Client: The target is RusA, a bacterial crossover junction endodeoxyribonuclease, an enzyme that cuts Holliday junctions. The binder is a 78-residue minibinder. How does the starting design sit on it?
Target sequence: MSELIASFYAYGDPAPQGSLKHVGGGRLVDSSRRLRPWRQLVTAAAREALRVSGQTEPHLGPVQVLAVLTVPKPKSAPKRIQTWPSKRPDVDKLARAILDALTDAGVWHDDAQVVELTAVKVYPDEHPLALPTTGAYIQIWSVTE
Starting binder sequence: MLKVEVEFRNPETRKTARFTAKLKPGESVEFPFEDYLIEVKLQEEDGEEPRAVLEIKKKDKKGNYKPVGVQVNEVLEQ

In silico complex, binder last:
């Protein structure tokens, strides 16, 4: 049995977690300058979705996550042909950012509770769950044991 | 006050509506669209960029609006 905990749309620019770049002097910085604002947006959306669903405490049991990441289509790509974003950012690093944002929102105590993760990287309007512009569509389901 | 411009797409019909409002932080406005009622609120949190929060309500069989989802958008400042 699975029940929907929360679902939401976040319209922004998806950014990958863990993409570090050397900038000299032995320093490392996140190569995606959009990570912090992106994660803040997703955390805010998840908090609002939890409020709407009535969940006041982190979920205690196993969960399943669907994350549909809509990324920008390059201007060089065919406009009238559906294609897949088989370039960076990596889908697993995008998913990592999502899971971290959901933890910050208090969806669960620990993302180790995620027993199934489906992450799909798509261009706008080129997948049934794709957004019309960049962002994320997130669904979180409980798994009743 | 910030200008909030957002789009909502009806997931069943795939038709879109664009909503525009000037809002103070915490202020909201409702927009009907097909069988939906969309409440758009301007949210500001300390140390974060402002955002538009959409509470998506859908008319049920009895004619009552029930919350069915959430959408959040970045807000472009004027």
């Amino acid at each position: 049995m699975s029940e929907l905990i929360a679902s939401f749309y976040a319209y922004g620019d998806p950014a990958p977690q863990g993409s570090l770049k050397h900038v000299g002097g032995g320093r490392l910085v996140d190569s995606s300058r959009r990570l912090r604002p992106w994660r803040q947006l997703v955390t805010a959306a998840a908090r609002e979705a939890l409020r709407v669903s009535g969940q006041t405490e982190p979920h205690l049991g196993p969960v399943q996550v669907l994350a549909v990441l809509t990324v920008p289509k390059p201007k060089s790509a065919p406009k009238r042909i559906q294609t897949w974003p088989s370039k960076r950012p990596d889908v697993d690093k995008l998913a990592r950012a999502i899971l971290d944002a959901l933890t910050d929102a208090g969806v669960w105590h620990d993302d180790a509770q995620v027993v199934e993760l489906t992450a799909v990287k798509v261009y706008p309007d080129e997948h049934p769950l794709a957004l019309p512009t960049t962002g994320a569509y997130i669904q979180i389901w409980s798994v009743t044991e | 006050m910030l200008k909030v411009e957002v789009e909502f797409r009806n997931p069943e019909t795939r038709k879109t509506a664009r909503f525009t409002a000037k809002l103070k932080p915490g202020e909201s406005v409702e927009f009907p669209f097909e069988d939906y009622l969309i409440e758009v609120k301007l949210q500001e949190e300390d140390g974060e960029e402002p955002r538009a929060v959409l509470e998506i309500k859908k008319k049920d069989k009895k004619g009552n609006y029930k919350p069915v989802g959430v959408q959040v958008n970045e807000v472009l400042e004027q």

Consultant: It lies across a strand and two helices. In the model, the binder's last strand runs beside the target's Tyr9 and Tyr11: Val70 and Val72 make backbone hydrogen bonds there, while their side chains reach Phe8, Leu41, Ala45, Glu48, Ala49 and Val52. Gln71 and Asn73 sit against the tyrosines. At one edge, the binder's Arg9 and Arg14 form salt bridges with the target's Asp125. At the other, the binder's Arg51, Val53 and Glu55, all on strand 5, meet the target's helices, with Glu55 paired to the target's Arg51. These structures are modelled, and every verdict below rests on predicted interface scores, not on measured affinities.

Client: Take E49Q/K57R/E74P, with the first mutation in a loop and the others on strands 5 and 6. Does it improve binding, or is it a liability?

Consultant: It's predicted to improve binding, so this mutant becomes the baseline. Glu74 sits on Leu41 but close to the target's Asp13, another negative charge. Pro74 removes that charge and rests on Tyr11, at the cost of a backbone hydrogen bond there. Relief of repulsion may contribute. Positions 49 and 57 have no steady target contact before or after, and the three mutations aren't separated.

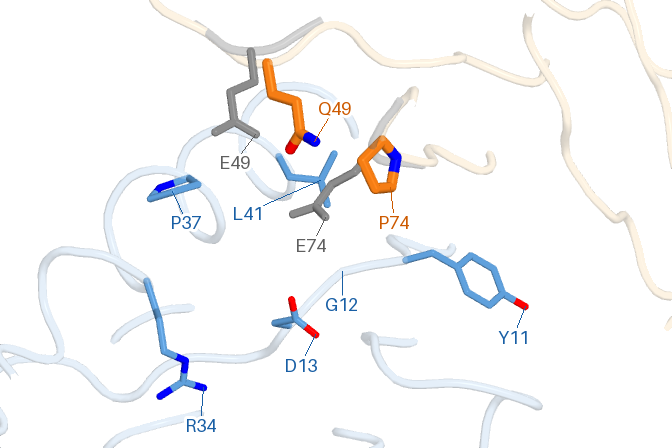
Close-up of E74P and E49Q, with the old side chains gray, the new ones orange and target residues, including Tyr11, Asp13 and Leu41, blue. Dashes in these pictures mark polar contacts in a single prediction; the discussion ignores those that don't recur across predictions.

Client: Next is R14L/V70I/V72I, on strands 2 and 6. Can you tell me whether binding to the target gets worse or better?

Consultant: Much worse, according to the prediction, so the baseline stays. Ile70 keeps Val70's contacts, and Ile72 keeps its backbone bonds while shifting from Leu41 towards Ala44. Arg14, which only brushes Asp125 and Pro128 in this baseline, becomes a leucine that touches neither. An uncharged side chain can't pair with Asp125, which may matter, but the contacts don't fully explain so large a drop.

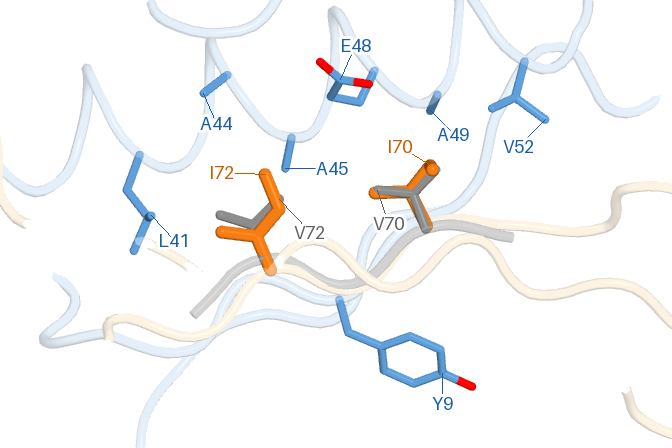
Close-up of V70I and V72I beside the target's Leu41, Ala44, Ala45 and Glu48.

Client: Is the R14K/V53L/E55K mutant predicted to bind the target more strongly?

Consultant: No, it appears to bind far more weakly, and the baseline is kept. Lys14 retains the positive charge but loses its light contact with Asp125. Leu53 has only a loose hold on the target's Glu48, where Val53 sits firmly. At position 55, the salt bridge to the target's Arg51 disappears. Lysine carries the same charge as that arginine, a likely handicap, though the blame can't be divided among the three.

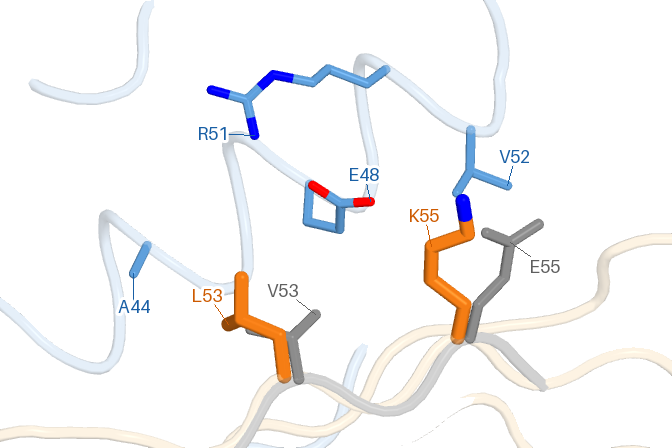
Close-up of E55K and V53L near the target's Glu48, Arg51 and Val52.

Client: Rate P32K/F33W/R51L: helps, hurts, or neutral? The first two are on strand 3, the last on strand 5.

Consultant: Helps, by prediction, and it's the new baseline. Lys32 and Trp33 have no steady target contact, like the residues they replace. Arg51 sits on Leu41 and Ala44; Leu51 sits on Gln40 and Leu41. A nonpolar side chain plausibly suits Leu41 better. Nearby, the binder's Glu48 gains a salt bridge with the target's Arg36, and Gln49 gains hydrogen bonds to Pro37 and Gln40. Gln43 loses its hydrogen bond to the target's Glu48. No single mutation can claim the gain.

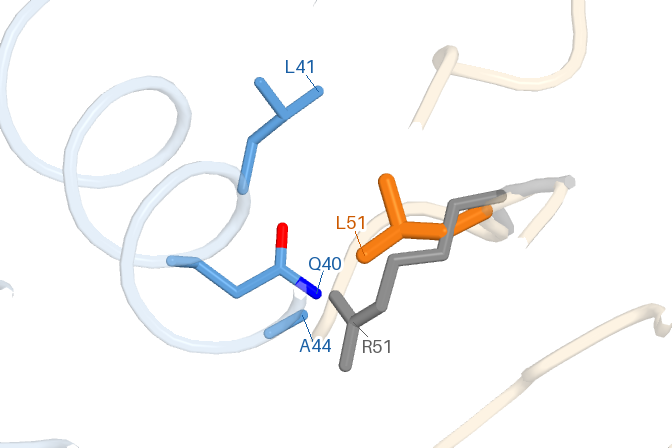
Close-up of R51L near the target's Gln40, Leu41 and Ala44.

Client: I would like to ask whether L51Q/E55R/P74V is bad news for the binding of the binder.

Consultant: Yes, it's predicted to be very bad news, and the baseline stands. The model doesn't settle on a trustworthy placement, so there are no new contacts to compare. In the baseline, Leu51 rests on Gln40 and Leu41, Pro74 on Leu41, and Glu55 pairs with the target's Arg51. Arg55 would set two positive charges near each other, one possible problem among three changes.

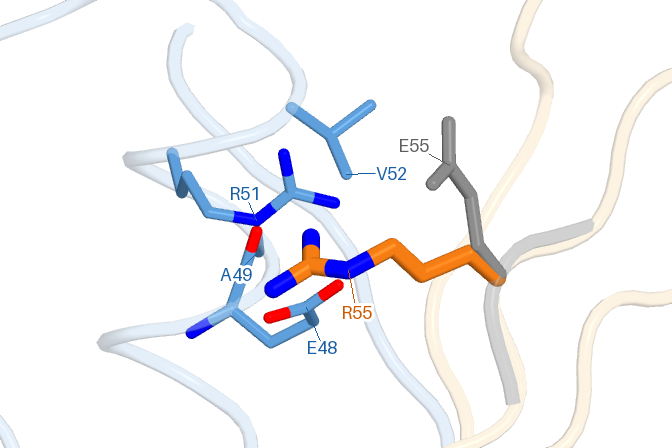
Close-up of E55R, with the mutant laid onto the earlier design's pose, near the target's Glu48 and Arg51.

Client: Does T20L/V53I/E55V leave binding intact? Position 20 is on strand 2, the others on strand 5.

Consultant: Yes, essentially untouched in the prediction, so the baseline doesn't change. Leu20 touches nothing on the target, as with Thr20. Ile53 keeps Val53's place against the target's Glu48. Glu55 has mixed surroundings, paired with Arg51 but close to the like-charged Glu48. Val55 gives up both interactions and rests on Glu48 and Val52. Losing the salt bridge and losing the repulsion may roughly cancel.

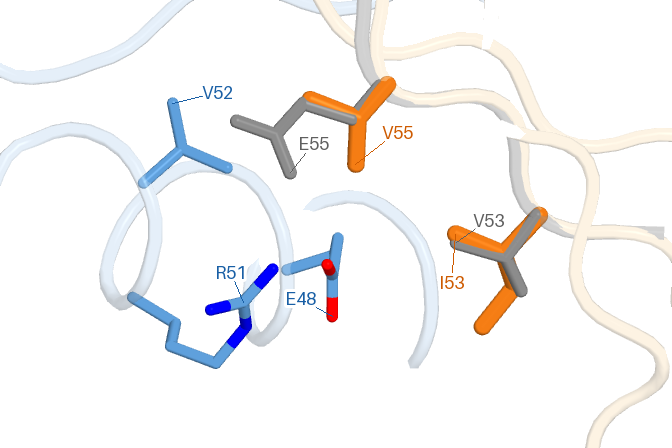
Close-up of E55V and V53I beside the target's Glu48, Arg51 and Val52.

Client: Now R9G/G69T/N73R, on strand 1 and strand 6. Does it improve binding, or is it a liability?

Consultant: It's a serious liability, by prediction, and isn't carried forward. Arg9 holds a salt bridge with Asp125 and lies on Pro132; Gly9 has no side chain to do either. Thr69 gains contact with Tyr9, and Arg73 still rests on Tyr11, as Asn73 does. Gln49's hydrogen bonds to Pro37 and Gln40 also vanish. The lost charge pair is a likely contributor, but not an isolated one.

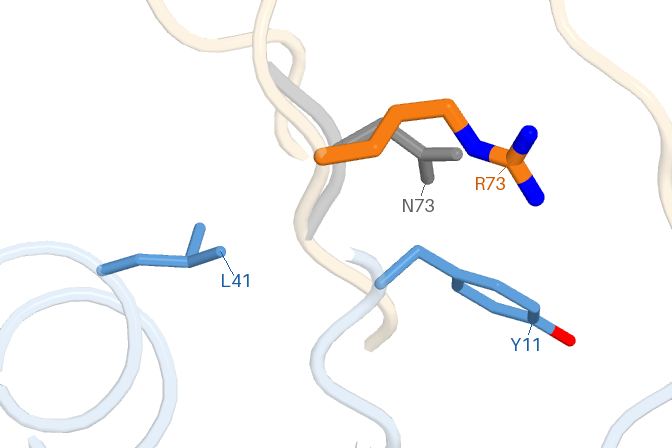
Close-up of N73R beside the target's Tyr11 and Leu41.

Client: Can you tell me whether binding gets worse or better with R9W/E55K/V68Q?

Consultant: Much worse, most likely, so the baseline remains. Trp9 covers Tyr9, Leu131 and Pro132, more nonpolar surface than Arg9 reaches, but it can't form the salt bridge with Asp125. Lys55 sits on the target's Glu48 and Val52, without the pairing to Arg51. Gln68 loses Val68's faint contact with Ser7. The missing charge at position 9 may outweigh the added packing, though Lys55 confuses the picture.

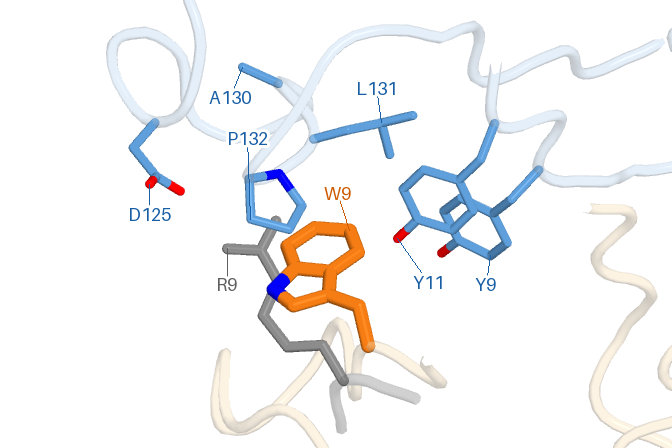
Close-up of R9W near the target's Tyr9, Asp125, Leu131 and Pro132.

Client: Is R14Q/V68I/Q71N, on strands 2 and 6, predicted to bind the target more strongly?

Consultant: No, it appears to bind far more weakly, and the baseline holds. Arg14 forms a salt bridge with Asp125 in this baseline; Gln14 is neutral and makes no steady contact. Asn71 still sits on Tyr9 and Tyr11, as Gln71 does. Ile68 loses the slight touch on Ser7, and neighbouring Val70 loses Phe8. The absent salt bridge is the clearest change, but three mutations share the result.

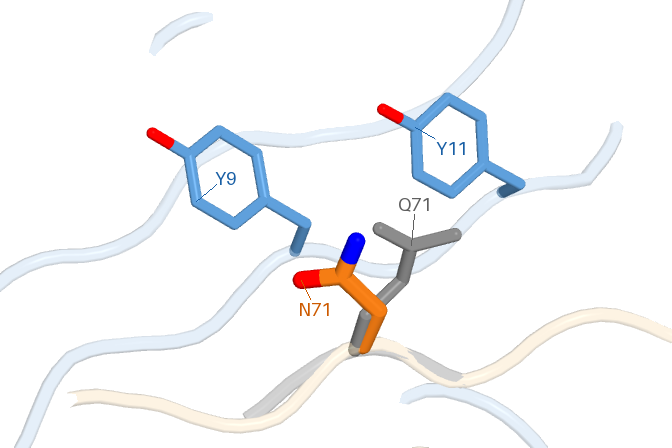
Close-up of Q71N beside the target's Tyr9 and Tyr11.

Client: Rate Q43E/E55Q/V72F, on strands 4, 5 and 6: helps, hurts, or neutral?

Consultant: Hurts, badly, in the prediction; the baseline stays. No reliable placement emerges, so the new contacts are unknown. Val72 fits against Leu41 and Ala45 and makes backbone hydrogen bonds with Tyr9 and Tyr11. Phenylalanine is much larger and may crowd that spot. Gln43 only skims Ala44, while Gln55 would lack the charge that pairs with Arg51. The prediction doesn't say which mutation dominates.

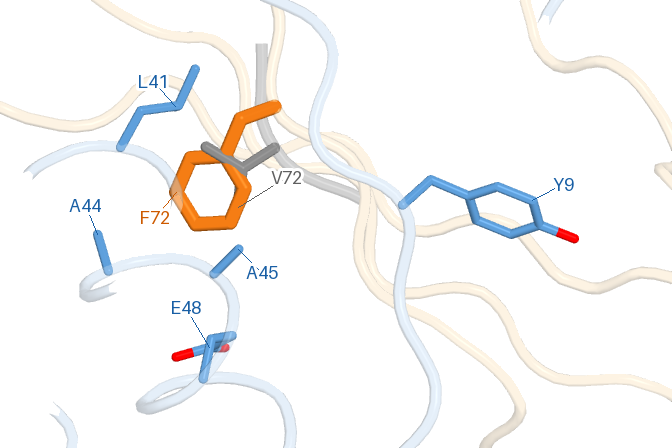
Close-up of V72F near the target's Tyr9, Leu41 and Ala45.

Client: I would like to ask whether R9F/Q43F/E55D is bad news for the binding of the binder.

Consultant: Yes, very bad news by prediction, and the baseline is unchanged. Phe9 rests on Leu131 and Pro132 but can't replace Arg9's salt bridge with Asp125. Phe43 makes no steady contact. Asp55 keeps the pairing with the target's Arg51 and the awkward closeness to Glu48, but no longer reaches Val52. As with Trp9, an aromatic side chain at position 9 comes with a large loss, again in mixed company.

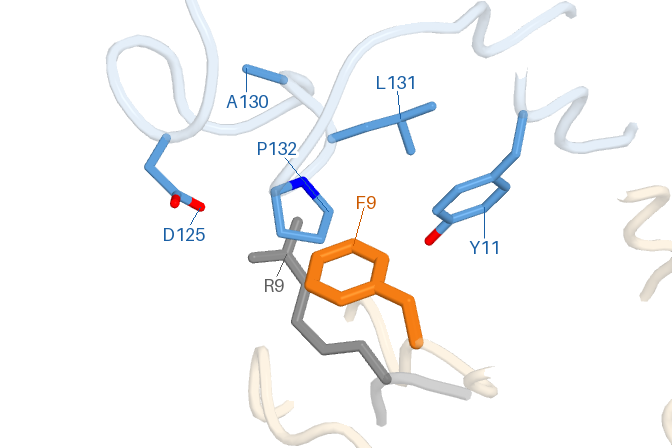
Close-up of R9F near the target's Asp125, Ala130, Leu131 and Pro132.

Client: Does Q43E/E48K/V70K leave binding intact? Position 48 is in the binder's loop, 70 in its last strand.

Consultant: No, it's predicted to impair binding severely, so the baseline is retained. The binder takes up a different pose. The binder's Glu48 pairs with the target's Arg36 in the baseline; Lys48 has the wrong charge for that and makes no steady contact. Val70 leaves Phe8, Glu48 and Ala49, and Lys70 lands on Val52. Placing a charge in a largely nonpolar patch is a plausible cause, alongside the reversal at position 48.

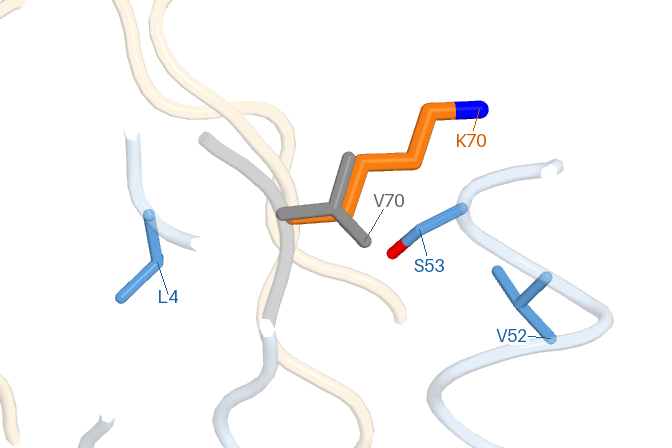
Close-up of V70K, with the old binder laid onto the new pose, near the target's Leu4, Val52 and Ser53.

Client: K41R/V53I/E55V combines a strand 4 mutation with two on strand 5. Does it improve binding, or is it a liability?

Consultant: It improves binding, by prediction, and becomes the baseline. Lys41 only grazes the target's Glu48, while Arg41 forms a salt bridge with it. Ile53 stays on Glu48, and Val55 trades its charge interactions for contact with Glu48 and Val52. The same pair at 53 and 55 is neutral alongside T20L, so Arg41 is the likelier source of the gain, although Leu20 could have masked a benefit.

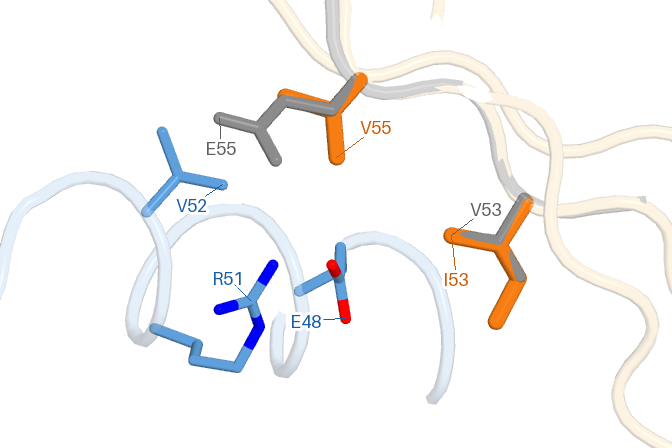
Close-up of E55V and V53I beside the target's Glu48, Arg51 and Val52.

Client: Can you tell me whether binding gets worse or better with R14K/L51K/Q71I?

Consultant: Much worse, most likely, and the baseline stays. The model offers no dependable placement, so only the old contacts can be described: Arg14 with Asp125, Leu51 on Gln40 and Leu41, Gln71 on Tyr9 and Tyr11. Lys51 would put a charge where a nonpolar residue meets Leu41, a possible cost. Lys14 keeps its charge, so charge alone doesn't explain the result.

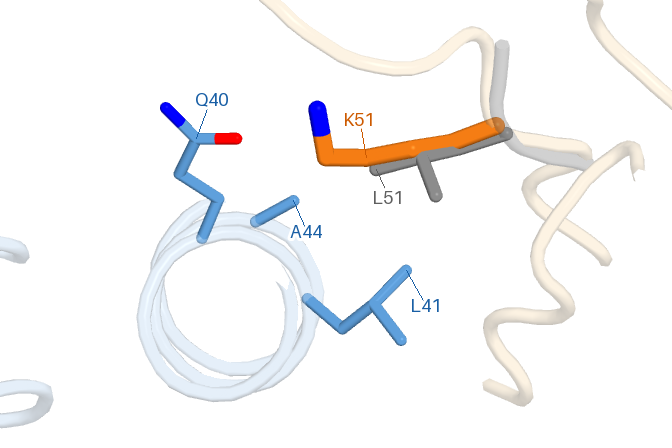
Close-up of L51K near the target's Gln40, Leu41 and Ala44.

Client: Is Q49S/L51Y/I53K predicted to bind the target more strongly?

Consultant: No, it appears to bind far more weakly, leaving the baseline in place. Ser49 loses all of Gln49's hydrogen bonds to Pro37 and Gln40; its shorter side chain may be the reason. Tyr51 sits on Leu41 and Ala44 but leaves Gln40. Lys53 gains a salt bridge with the target's Glu48, yet Arg41 loses its own with the same residue. That looks like an exchange, not an addition.

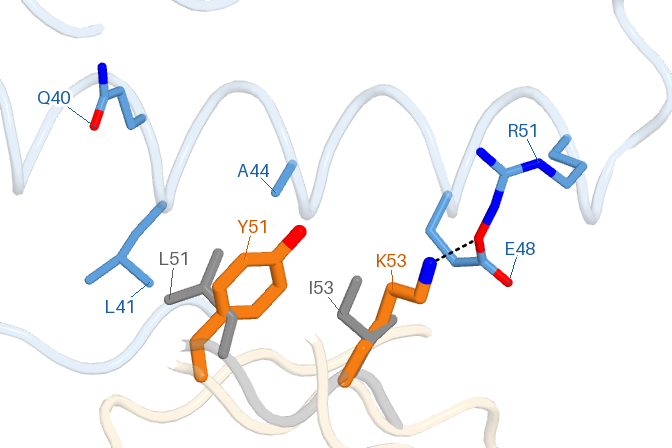
Close-up of L51Y and I53K near the target's Leu41, Ala44 and Glu48.

Client: Rate Q43V/I53R/N73T, on strands 4, 5 and 6: helps, hurts, or neutral?

Consultant: Hurts, by a wide margin in the prediction, so the baseline is kept. Arg53 pairs with the target's Glu48 but sits close to the like-charged Arg51, and Arg41 again loses its salt bridge. The binder's Glu48 also loses Arg36. Val43 makes no steady contact, and Thr73 has a weaker hold on Tyr11 than Asn73. Repulsion from Arg51 may contribute, but it isn't tested alone.

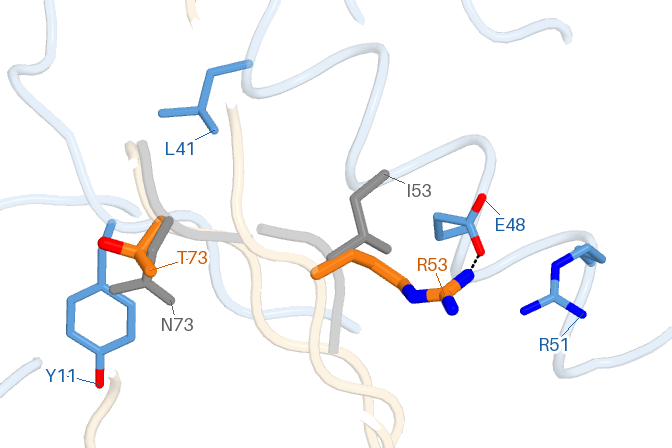
Close-up of I53R and N73T near the target's Tyr11, Glu48 and Arg51.

Client: Is P11I/Q49T/L51W, with its first two mutations in loops, bad news for the binding of the binder?

Consultant: Yes, predicted to be very bad news, and the baseline stands. Ile11 and Trp51 both touch more of the target: Ile11 reaches Tyr9, Leu129 and Tyr137, while Trp51 adds Ala44 to Gln40 and Leu41. Thr49, however, loses every hydrogen bond Gln49 makes. Thr49 can't reproduce Gln49's longer amide side chain, a likely cost, but the contacts don't settle how much each mutation matters.

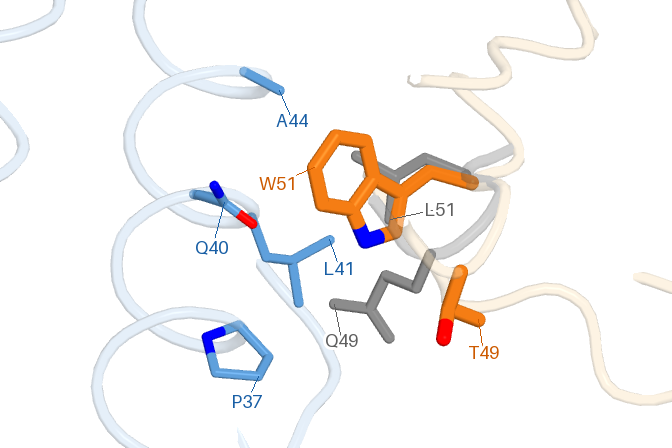
Close-up of L51W and Q49T near the target's Pro37, Gln40, Leu41 and Ala44.

Client: Which design is the overall best, then?

Consultant: The K41R/V53I/E55V mutant, which also carries the mutations from the two earlier improvements. It's predicted to bind far more strongly than the starting design.
Final binder sequence: MLKVEVEFRNPETRKTARFTAKLKPGESVEFKWEDYLIEVRLQEEDGEQPLAILVIRKKDKKGNYKPVGVQVNPVLEQ

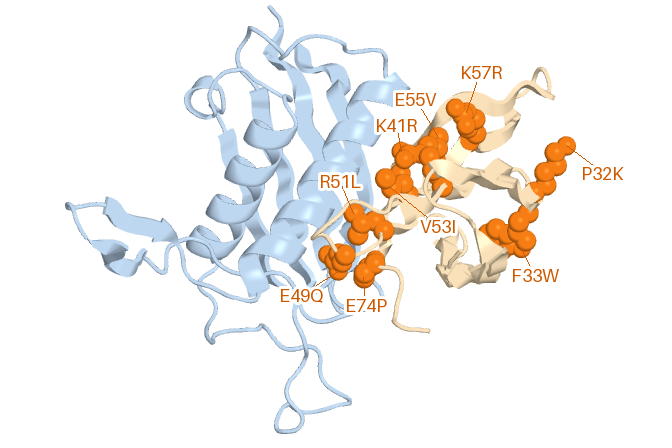
The whole final complex, with the target pale blue, the binder pale orange and the side chains that differ from the start shown as orange spheres.

Client: What does this target want from a binder?

Consultant: The predictions favor arginine at positions 9 and 14, facing the target's Asp125. Glycine, tryptophan and phenylalanine at 9, and leucine, glutamine and lysine at 14, all appear in much weaker mutants, though always with other changes.

Along the helices, they favor Arg41 for the target's Glu48, the binder's Glu48 for Arg36, and Gln49 for Pro37 and Gln40. Leucine suits position 51 best so far; glutamine, lysine, tyrosine and tryptophan all accompany large losses. Valine or isoleucine fits at 53, and valine works at 55. Avoid adding positive charge at either of those two.

On the last strand, keep small nonpolar valines at 70 and 72, Gln71 and Asn73 against the tyrosines, and Pro74 near Leu41. The evidence there is less certain, because some replacements keep their contacts within failing combinations. More contact alone isn't a reliable guide: several mutants gain packing or a salt bridge and are still predicted to bind far more weakly.